# Mutating a minibinder against a HIT domain protein

The surface this binder covers is a patch of loops and helical turns on a HIT domain-containing protein from an Oceanospirillaceae bacterium. It mixes acidic side chains and histidines with nonpolar residues such as valine, isoleucine and proline.

Here is the target: MLAQPTDFHLDPRLEADCEFVVDLPISRLLLMNNASVPWFILVPRVDEATEMTHLAMPIQHQLLAEVNQVSQLLEQLYQPQNLNIGALGNVVSQLHIHVIGRFHSDPAWPSPVWGNLPNKPYIASELPKMLDKIRQRLG

And here is the starting minibinder, 63 residues long: VRTWRDGNATVYEFQLSETESVVIYVQIAPRTKVANVFDFLFDDDDPDGIPLELLAAFTIKLR

Predicted complex (target, then binder):
Amino acid sequence: MLAQPTDFHLDPRLEADCEFVVDLPISRLLLMNNASVPWFILVPRVDEATEMTHLAMPIQHQLLAEVNQVSQLLEQLYQPQNLNIGALGNVVSQLHIHVIGRFHSDPAWPSPVWGNLPNKPYIASELPKMLDKIRQRLG
Amino acid sequence: VRTWRDGNATVYEFQLSETESVVIYVQIAPRTKVANVFDFLFDDDDPDGIPLELLAAFTIKLR
């Protein structure tokens, strides 16, 4: 019986809260729809992975390379004062890595962004141009 | 060809030359019924085991 190709299944909460940016070699790159801080999410396209340790080491190495690529993009576009990078799987268990630009002026400073940002979606008519700019810088 | 298990992945190693190999990781997701497949190029002499390149990444639906 022949195997059939299939697409990667993204958690519905990530799909609902984020805008699709691009597929990197391993990760689906998302932008959190909150304009208060530049907030990217990398979702490695490994189904049922919930922890870094579920990925074989070469896959982890590739994921780290993509995290670094996105970090450098974020630094180039926004010149943040620092980055927050992490994975929090308590609500969305699908493995996803946050890369967040932080500023002393951002609404959550010095706290983590979770639970500490106003609801501030991007302006919908401006979002396609912003996403295209991001995509051009990645590739 | 060498094969082994690495967690949920079955690993297949194919020698290309005296110093380079392709290593294919087939990572099964049993509840989702897919295999996530990653092909890496390795320098066999790299002491840290860091791949030179990801050659392919794709998903196969299992039946």

Every structure and every effect on binding below is computed, so treat them as informed guesses that nobody has measured. A script picks the mutations, and each mutant is built on and compared with the current lead, the best design so far. The first lead is the starting design, which has no reliable predicted placement on the target.

1. Do P to R at position 30 and T to V at position 59 make the binder stickier? No, it is predicted to be less sticky. One mutation puts a flexible, charged residue in a binder loop, and the other removes a hydroxyl from strand 5. Neither design docks convincingly, so contacts cannot explain the drop.

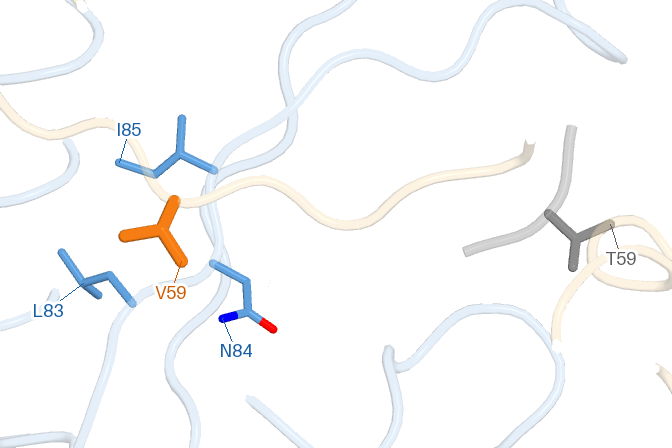
T to V at position 59 near target L83, N84 and I85, with the old binder laid onto the new pose, the old side chain gray, the new one orange and target residues blue. Dashes in these pictures mark polar contacts in a single prediction; a bond that most other predictions lack is treated as absent in the text.

2. Do T to I at position 3, T to V at position 32 and I to V at position 50 push affinity up or down? Down, says the prediction. The binder loses hydroxyls in strand 1 and a loop, and another loop side chain shrinks. There is still no dependable interface to inspect.

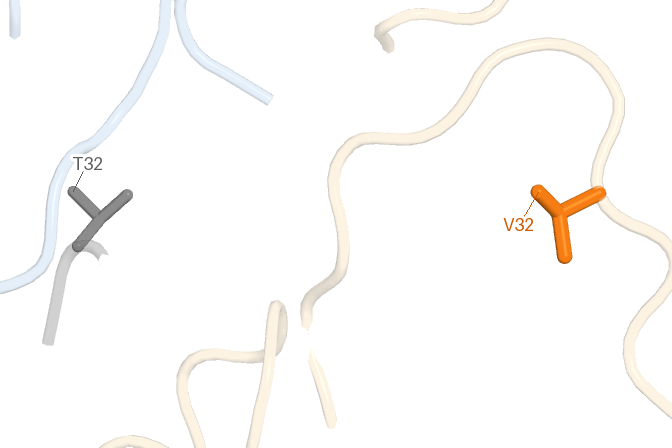
T to V at position 32, with the old binder laid onto the new pose and no target residue close enough to draw.

3. What is the effect of N to D at position 36 with T to S at position 59? Unfavourable: modelled binding suffers. Binder strand 4 gains a negative charge and strand 5 loses a methyl group, but the placement stays too uncertain to say why that hurts.

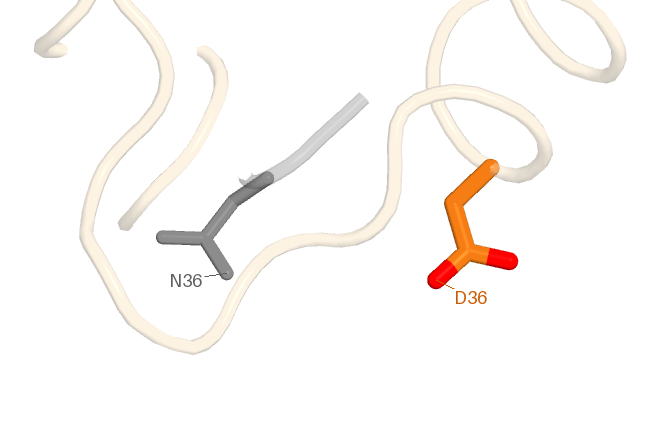
N to D at position 36, with the old binder laid onto the new pose and no target residue in drawing range.

4. Is a mutant with T to K at position 32 and I to V at position 50 at least as good as the current lead? No, its predicted binding falls short. These two loop mutations leave the binder without a settled position, and the starting design remains the lead.

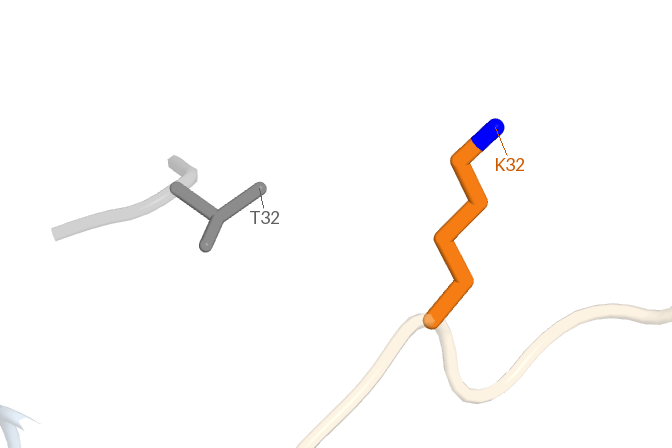
T to K at position 32, with the old binder laid onto the new pose and no target residue near enough to show.

5. Is binding impaired by V to N at position 23 and F to L at position 42? Not at all; it is predicted to be enhanced, and both mutations carry forward. The binder now docks credibly, yet neither its N23 in strand 3 nor its L42 in strand 4 keeps a steady contact with the target. The benefit may be indirect, perhaps through how the strands sit, and it belongs to the pair.

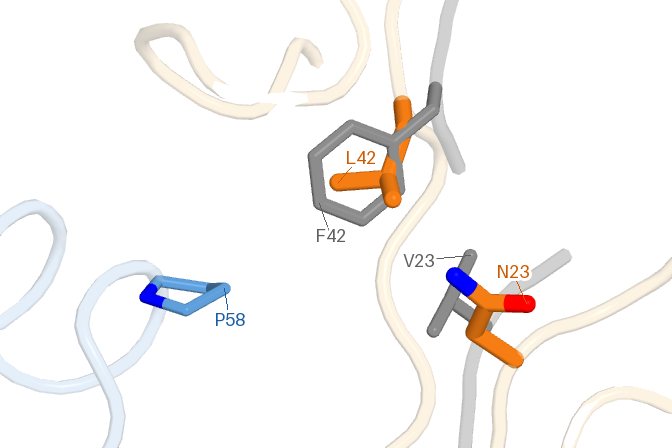
F to L at position 42 and V to N at position 23, with target P58.

6. Do N to H at position 36 and I to V at position 50 make the binder stickier? Yes, stickier by prediction, and this becomes the current lead. In strand 4, binder N36 rests against target V46 and hydrogen bonds to the backbone and side chain of target D47. H36 bonds to the backbone of target R45 and D47 and lies against both V46 and D47. A ring that offers polar atoms and a flat face plausibly suits this loop, though the mutation is not tested alone. Binder position 50 only grazes target H61 either way. Elsewhere, binder T32 gains a hydrogen bond to target D47 and binder T59 gains one to the backbone of target D7, while binder V34 loses touch with target D47.

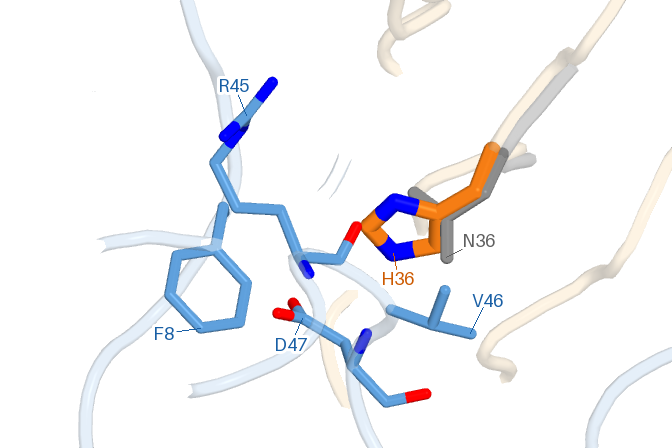
N to H at position 36, with target F8, R45, V46 and D47.

7. Which way do N to G at position 8 and D to E at position 48 push affinity? Neither direction, it seems from the prediction, so the lead stays. Binder N8, in a loop, leans on target H54 and shares a backbone-to-backbone hydrogen bond with it. Glycine gives up the packing but keeps the bond, which needs no side chain. Either acid at binder position 48 merely brushes target H61.

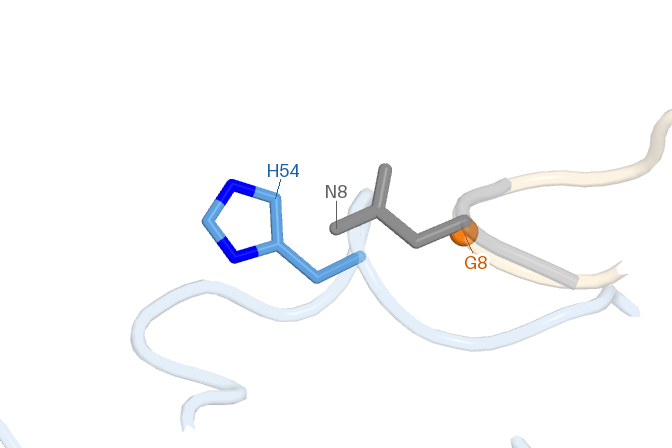
N to G at position 8, with target H54.

8. How do N to G at position 8 and T to V at position 32 affect binding? Very unfavourably: computed binding suffers badly, and the docking becomes unreliable. In the lead, binder T32 nestles against target H9 and D47, hydrogen bonds to D47, and uses its backbone to bond to target E48. Valine lacks the hydroxyl for the D47 bond. Losing that along with the packing of binder N8 may be too much for this particular lead.

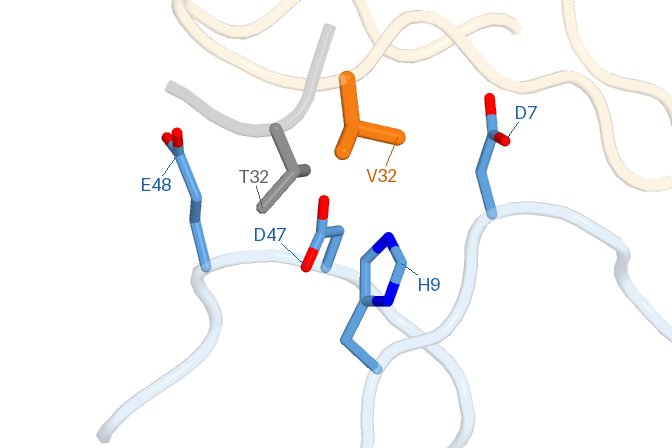
T to V at position 32, with target D7, H9, D47 and E48.

9. Does a mutant with T to I at position 3 and T to V at position 32 clear the bar set by the current lead? No, it is predicted to fall far short, with no trustworthy placement. Binder T3 has no lasting target contact to lose. Suspicion falls on the valine shared with the previous mutant, although neither test isolates it.

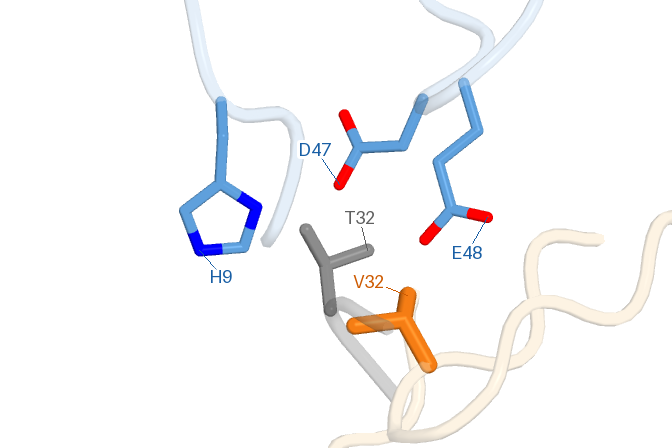
T to V at position 32, with the mutant laid onto the earlier design's pose beside target H9, D47 and E48.

10. Is binding impaired by Q to Y at position 27 and F to Y at position 38? Yes, severely in the model, which can no longer place the binder with confidence. Binder Q27, in strand 3, touches target V46 and hydrogen bonds to the backbone of target H54. Binder F38, in strand 4, sits against target I26, V46 and I59. A bulky ring at 27 could break that bond, and a hydroxyl at 38 could be costly to bury among nonpolar side chains.

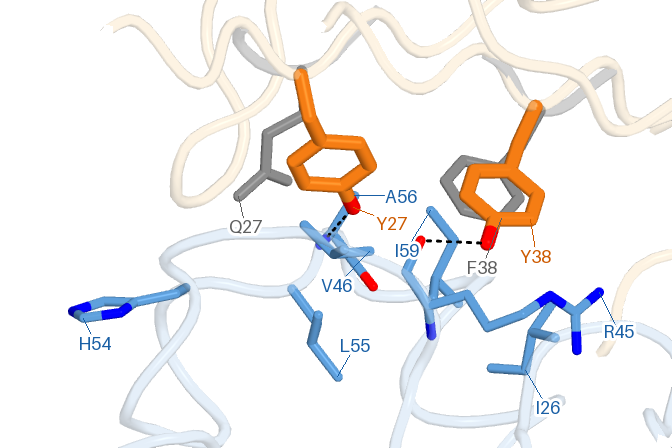
Q to Y at position 27 and F to Y at position 38, with target residues including I26, V46, H54 and I59.

11. Do Y to F at position 25 and K to R at position 61 make the binder stickier? No, less sticky, the model suggests. Either ring at binder position 25, in strand 3, covers target A56 and P58. In strand 5, binder R61 keeps the lysine's salt bridge to target D7 but loses its packing there. The hydrogen bonds from binder T32 to target D47 and binder T59 to target D7 also go, while binder V34 regains target D47. A looser hold on D7 may contribute.

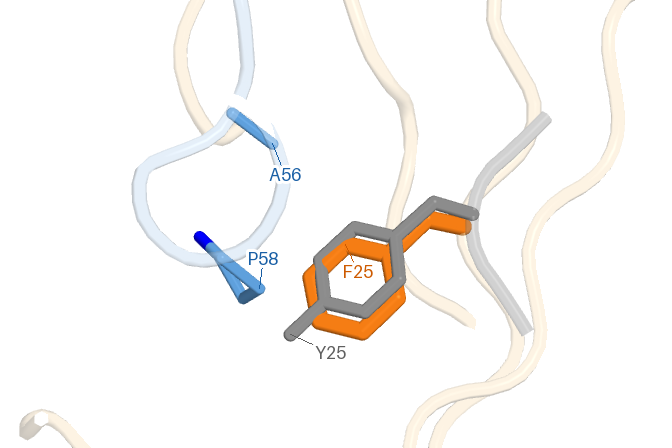
Y to F at position 25, with target A56 and P58.

12. Do A to I at position 9 and P to I at position 51 move affinity up or down? Far down in the prediction, and the docking turns uncertain. Binder A9, in strand 2, just reaches target A56, while binder P51 fits against target P58 and H61. Isoleucine might crowd the first site, or loosen a loop that proline holds in shape at the second.

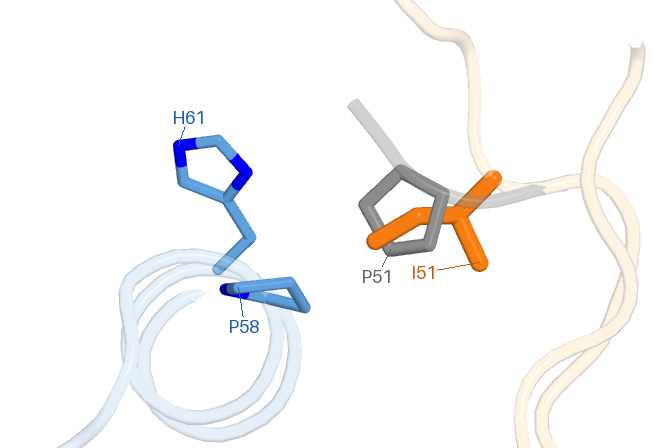
P to I at position 51, with target P58 and H61.

13. What do D to L at position 6 and P to L at position 30 do to binding? The predicted effect is strongly unfavourable, with no clear binding position left. Binder D6, in strand 1, contacts target A56 and hydrogen bonds to the backbone of target M57, which a leucine side chain cannot do. Binder P30 hardly meets target E48, but its stiffness may matter to its loop.

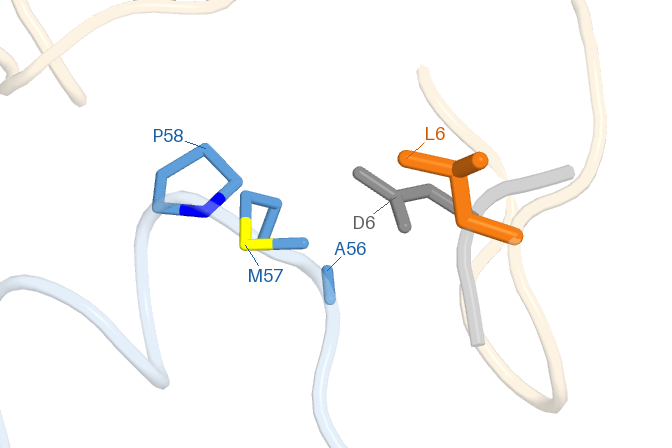
D to L at position 6, with target A56, M57 and P58.

14. Does a mutant with D to I at position 39 and I to V at position 60 measure up to the current lead? Yes, it surpasses it in predicted binding and takes over. Neither position holds a regular target contact, before or after. Binder V34 picks up target D47, and binder T59 drops its bond to target D7. These shifts explain little, though isoleucine generally suits a strand better than aspartate and may steady strand 4.

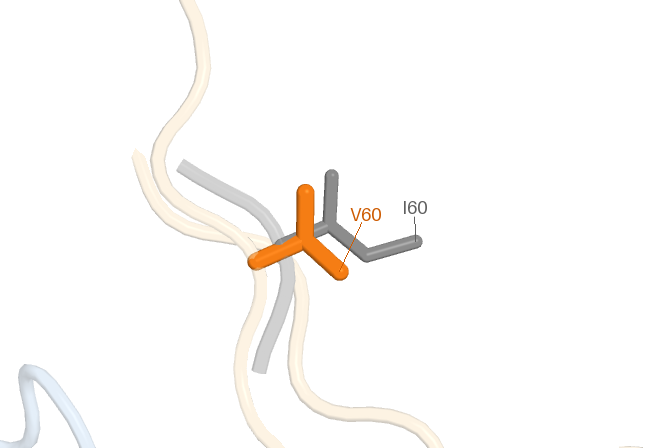
I to V at position 60, with no target residue close enough to draw.

15. Is binding impaired by N to G at position 8, E to R at position 20 and T to V at position 32? Not at all; modelled binding is enhanced, and all three are kept. Binder G8 retains the backbone bond to target H54. Binder V32 loses the hydrogen bond to target D47 but preserves the packing on H9 and D47 and the backbone bond to target E48. Meanwhile, binder H36 gains a bond to the side chain of target D47, perhaps compensating. Two of these mutations fare very badly in mutant 8, so context matters. The difference lies in binder R20, which has no steady target contact, in the mutations at 39 and 60, or in both.

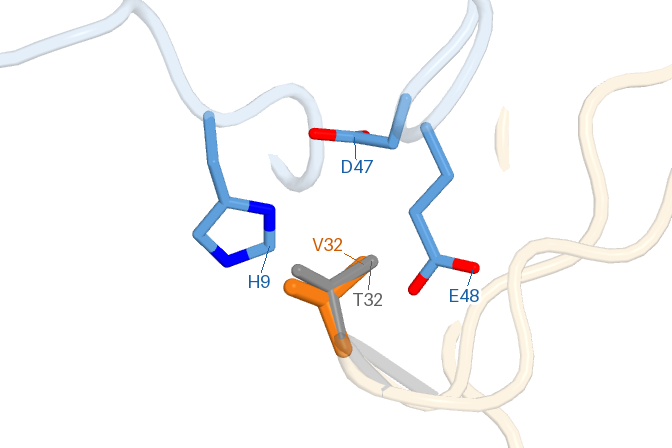
T to V at position 32, with target H9, D47 and E48.

16. Do T to I at position 3 and D to P at position 44 make the binder stickier? Yes, it is expected to be stickier, and it becomes the current lead. Neither position engages the target consistently, so the contacts offer no explanation. Proline may stiffen its loop, isoleucine may support strand 1, or shedding a negative charge may help near an acidic surface.

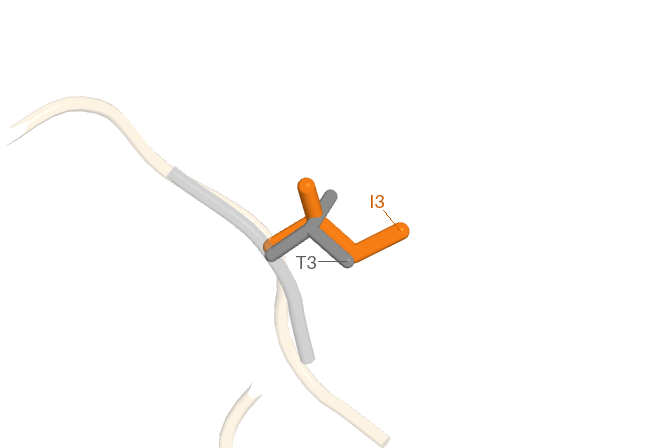
T to I at position 3, with no target residue in drawing range.

17. Which way does affinity go with D to N at position 6, F to D at position 38 and F to W at position 40? Sharply down, by prediction, and the binder loses its defined placement. Aspartate at 38 would put a charge against the nonpolar target residues I26, V46 and I59, a likely penalty. Tryptophan may also be too large where binder F40 meets target P58, I59 and Q62, and asparagine may alter the bond from binder D6 to target M57.

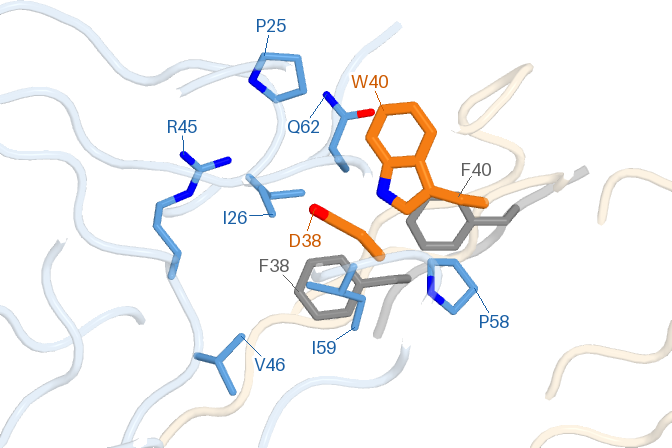
F to D at position 38 and F to W at position 40, with the mutant laid onto the earlier design's pose near target residues including I26, V46, P58, I59 and Q62.

18. What is the effect of P to E at position 30, V to E at position 32 and L to F at position 42? Unfavourable: predicted binding suffers despite new contacts. The backbone of binder E30 bonds to target E48, binder E32 bonds to target H9, and binder F42 presses on target P58, which leucine only skims. However, E32 also brings a negative charge close to target D47. Binder F40 loses target Q62, and binder D48 and V50 lose their contacts with target H61. Repulsion and these losses probably outweigh the gains.

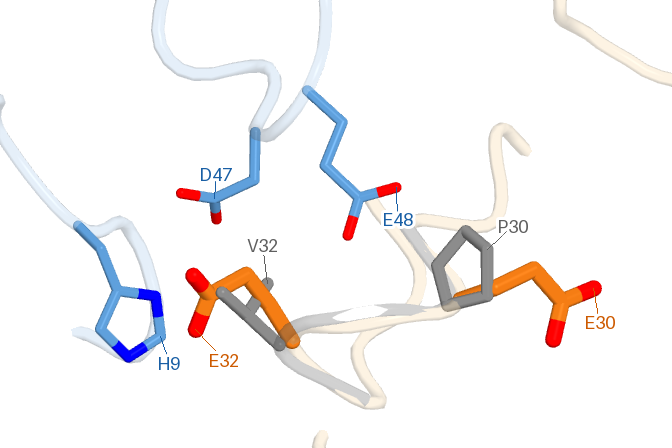
V to E at position 32 and P to E at position 30, with target H9, D47 and E48.

19. Is a mutant with D to F at position 6 and R to G at position 31 at least as good as the current lead? No, its computed binding falls short. Binder F6 lies against target A56 and M57 but forfeits the hydrogen bond to the M57 backbone. Binder G31 keeps its loop's backbone bond to target E48 but loses the arginine's packing there. New contacts from binder H36 to target R45 and binder D48 to target M57 apparently do not make up the difference.

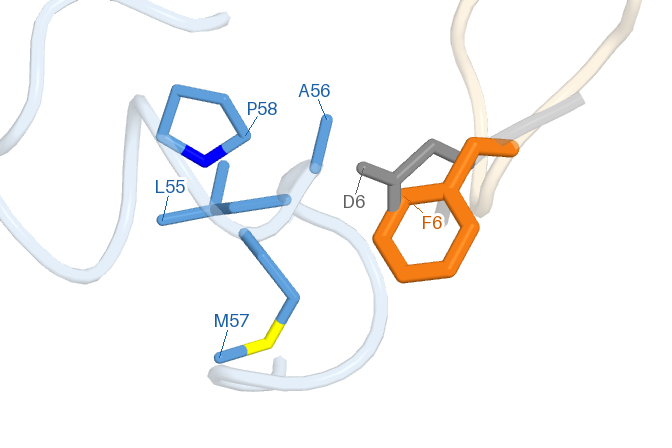
D to F at position 6, with target L55, A56, M57 and P58.

The best design overall is mutant 16, which has a confidently modelled interface and is predicted to bind far better than the start. Its sequence is: VRIWRDGGATVYEFQLSETRSVNIYVQIAPRVKVAHVFIFLLDPDDPDGVPLELLAAFTVKLR

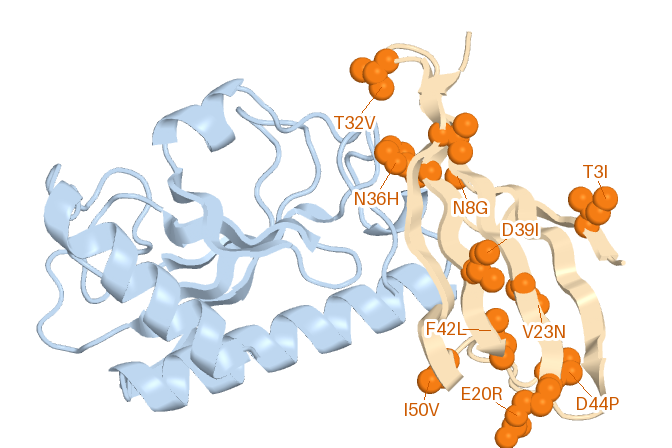
The final complex, with the target pale blue, the binder pale orange and side chains that differ from the start shown as orange spheres.

So what does this target want? The predictions favour aromatic rings over its nonpolar residues: binder F38 on target I26, V46 and I59, binder F40 on target P58, I59 and Q62, and binder Y25 on target A56 and P58. Binder V50 and P51 extend the packing to target H61, and binder L54 covers target P25.

They also favour polar side chains that reach the target's backbone, with binder D6 bonding to target M57, binder Q27 to target H54, and binder H36 to target R45 and D47. Among the acids, binder K61 pairs with target D7, while binder R31 and V32 lie against target E48 and D47 respectively. Glycine can serve at binder position 8, and threonine or valine at 32, depending on the rest of the sequence.

The predictions argue against polar groups at binder position 38, greasy replacements for D6, and an acid at 32 beside target D47. They also suggest caution about enlarging binder Q27 or F40 or replacing P51. Each warning is an inference from mutations made in combination. Positions with no steady target contact deserve attention too, since several predicted gains come from mutating only those.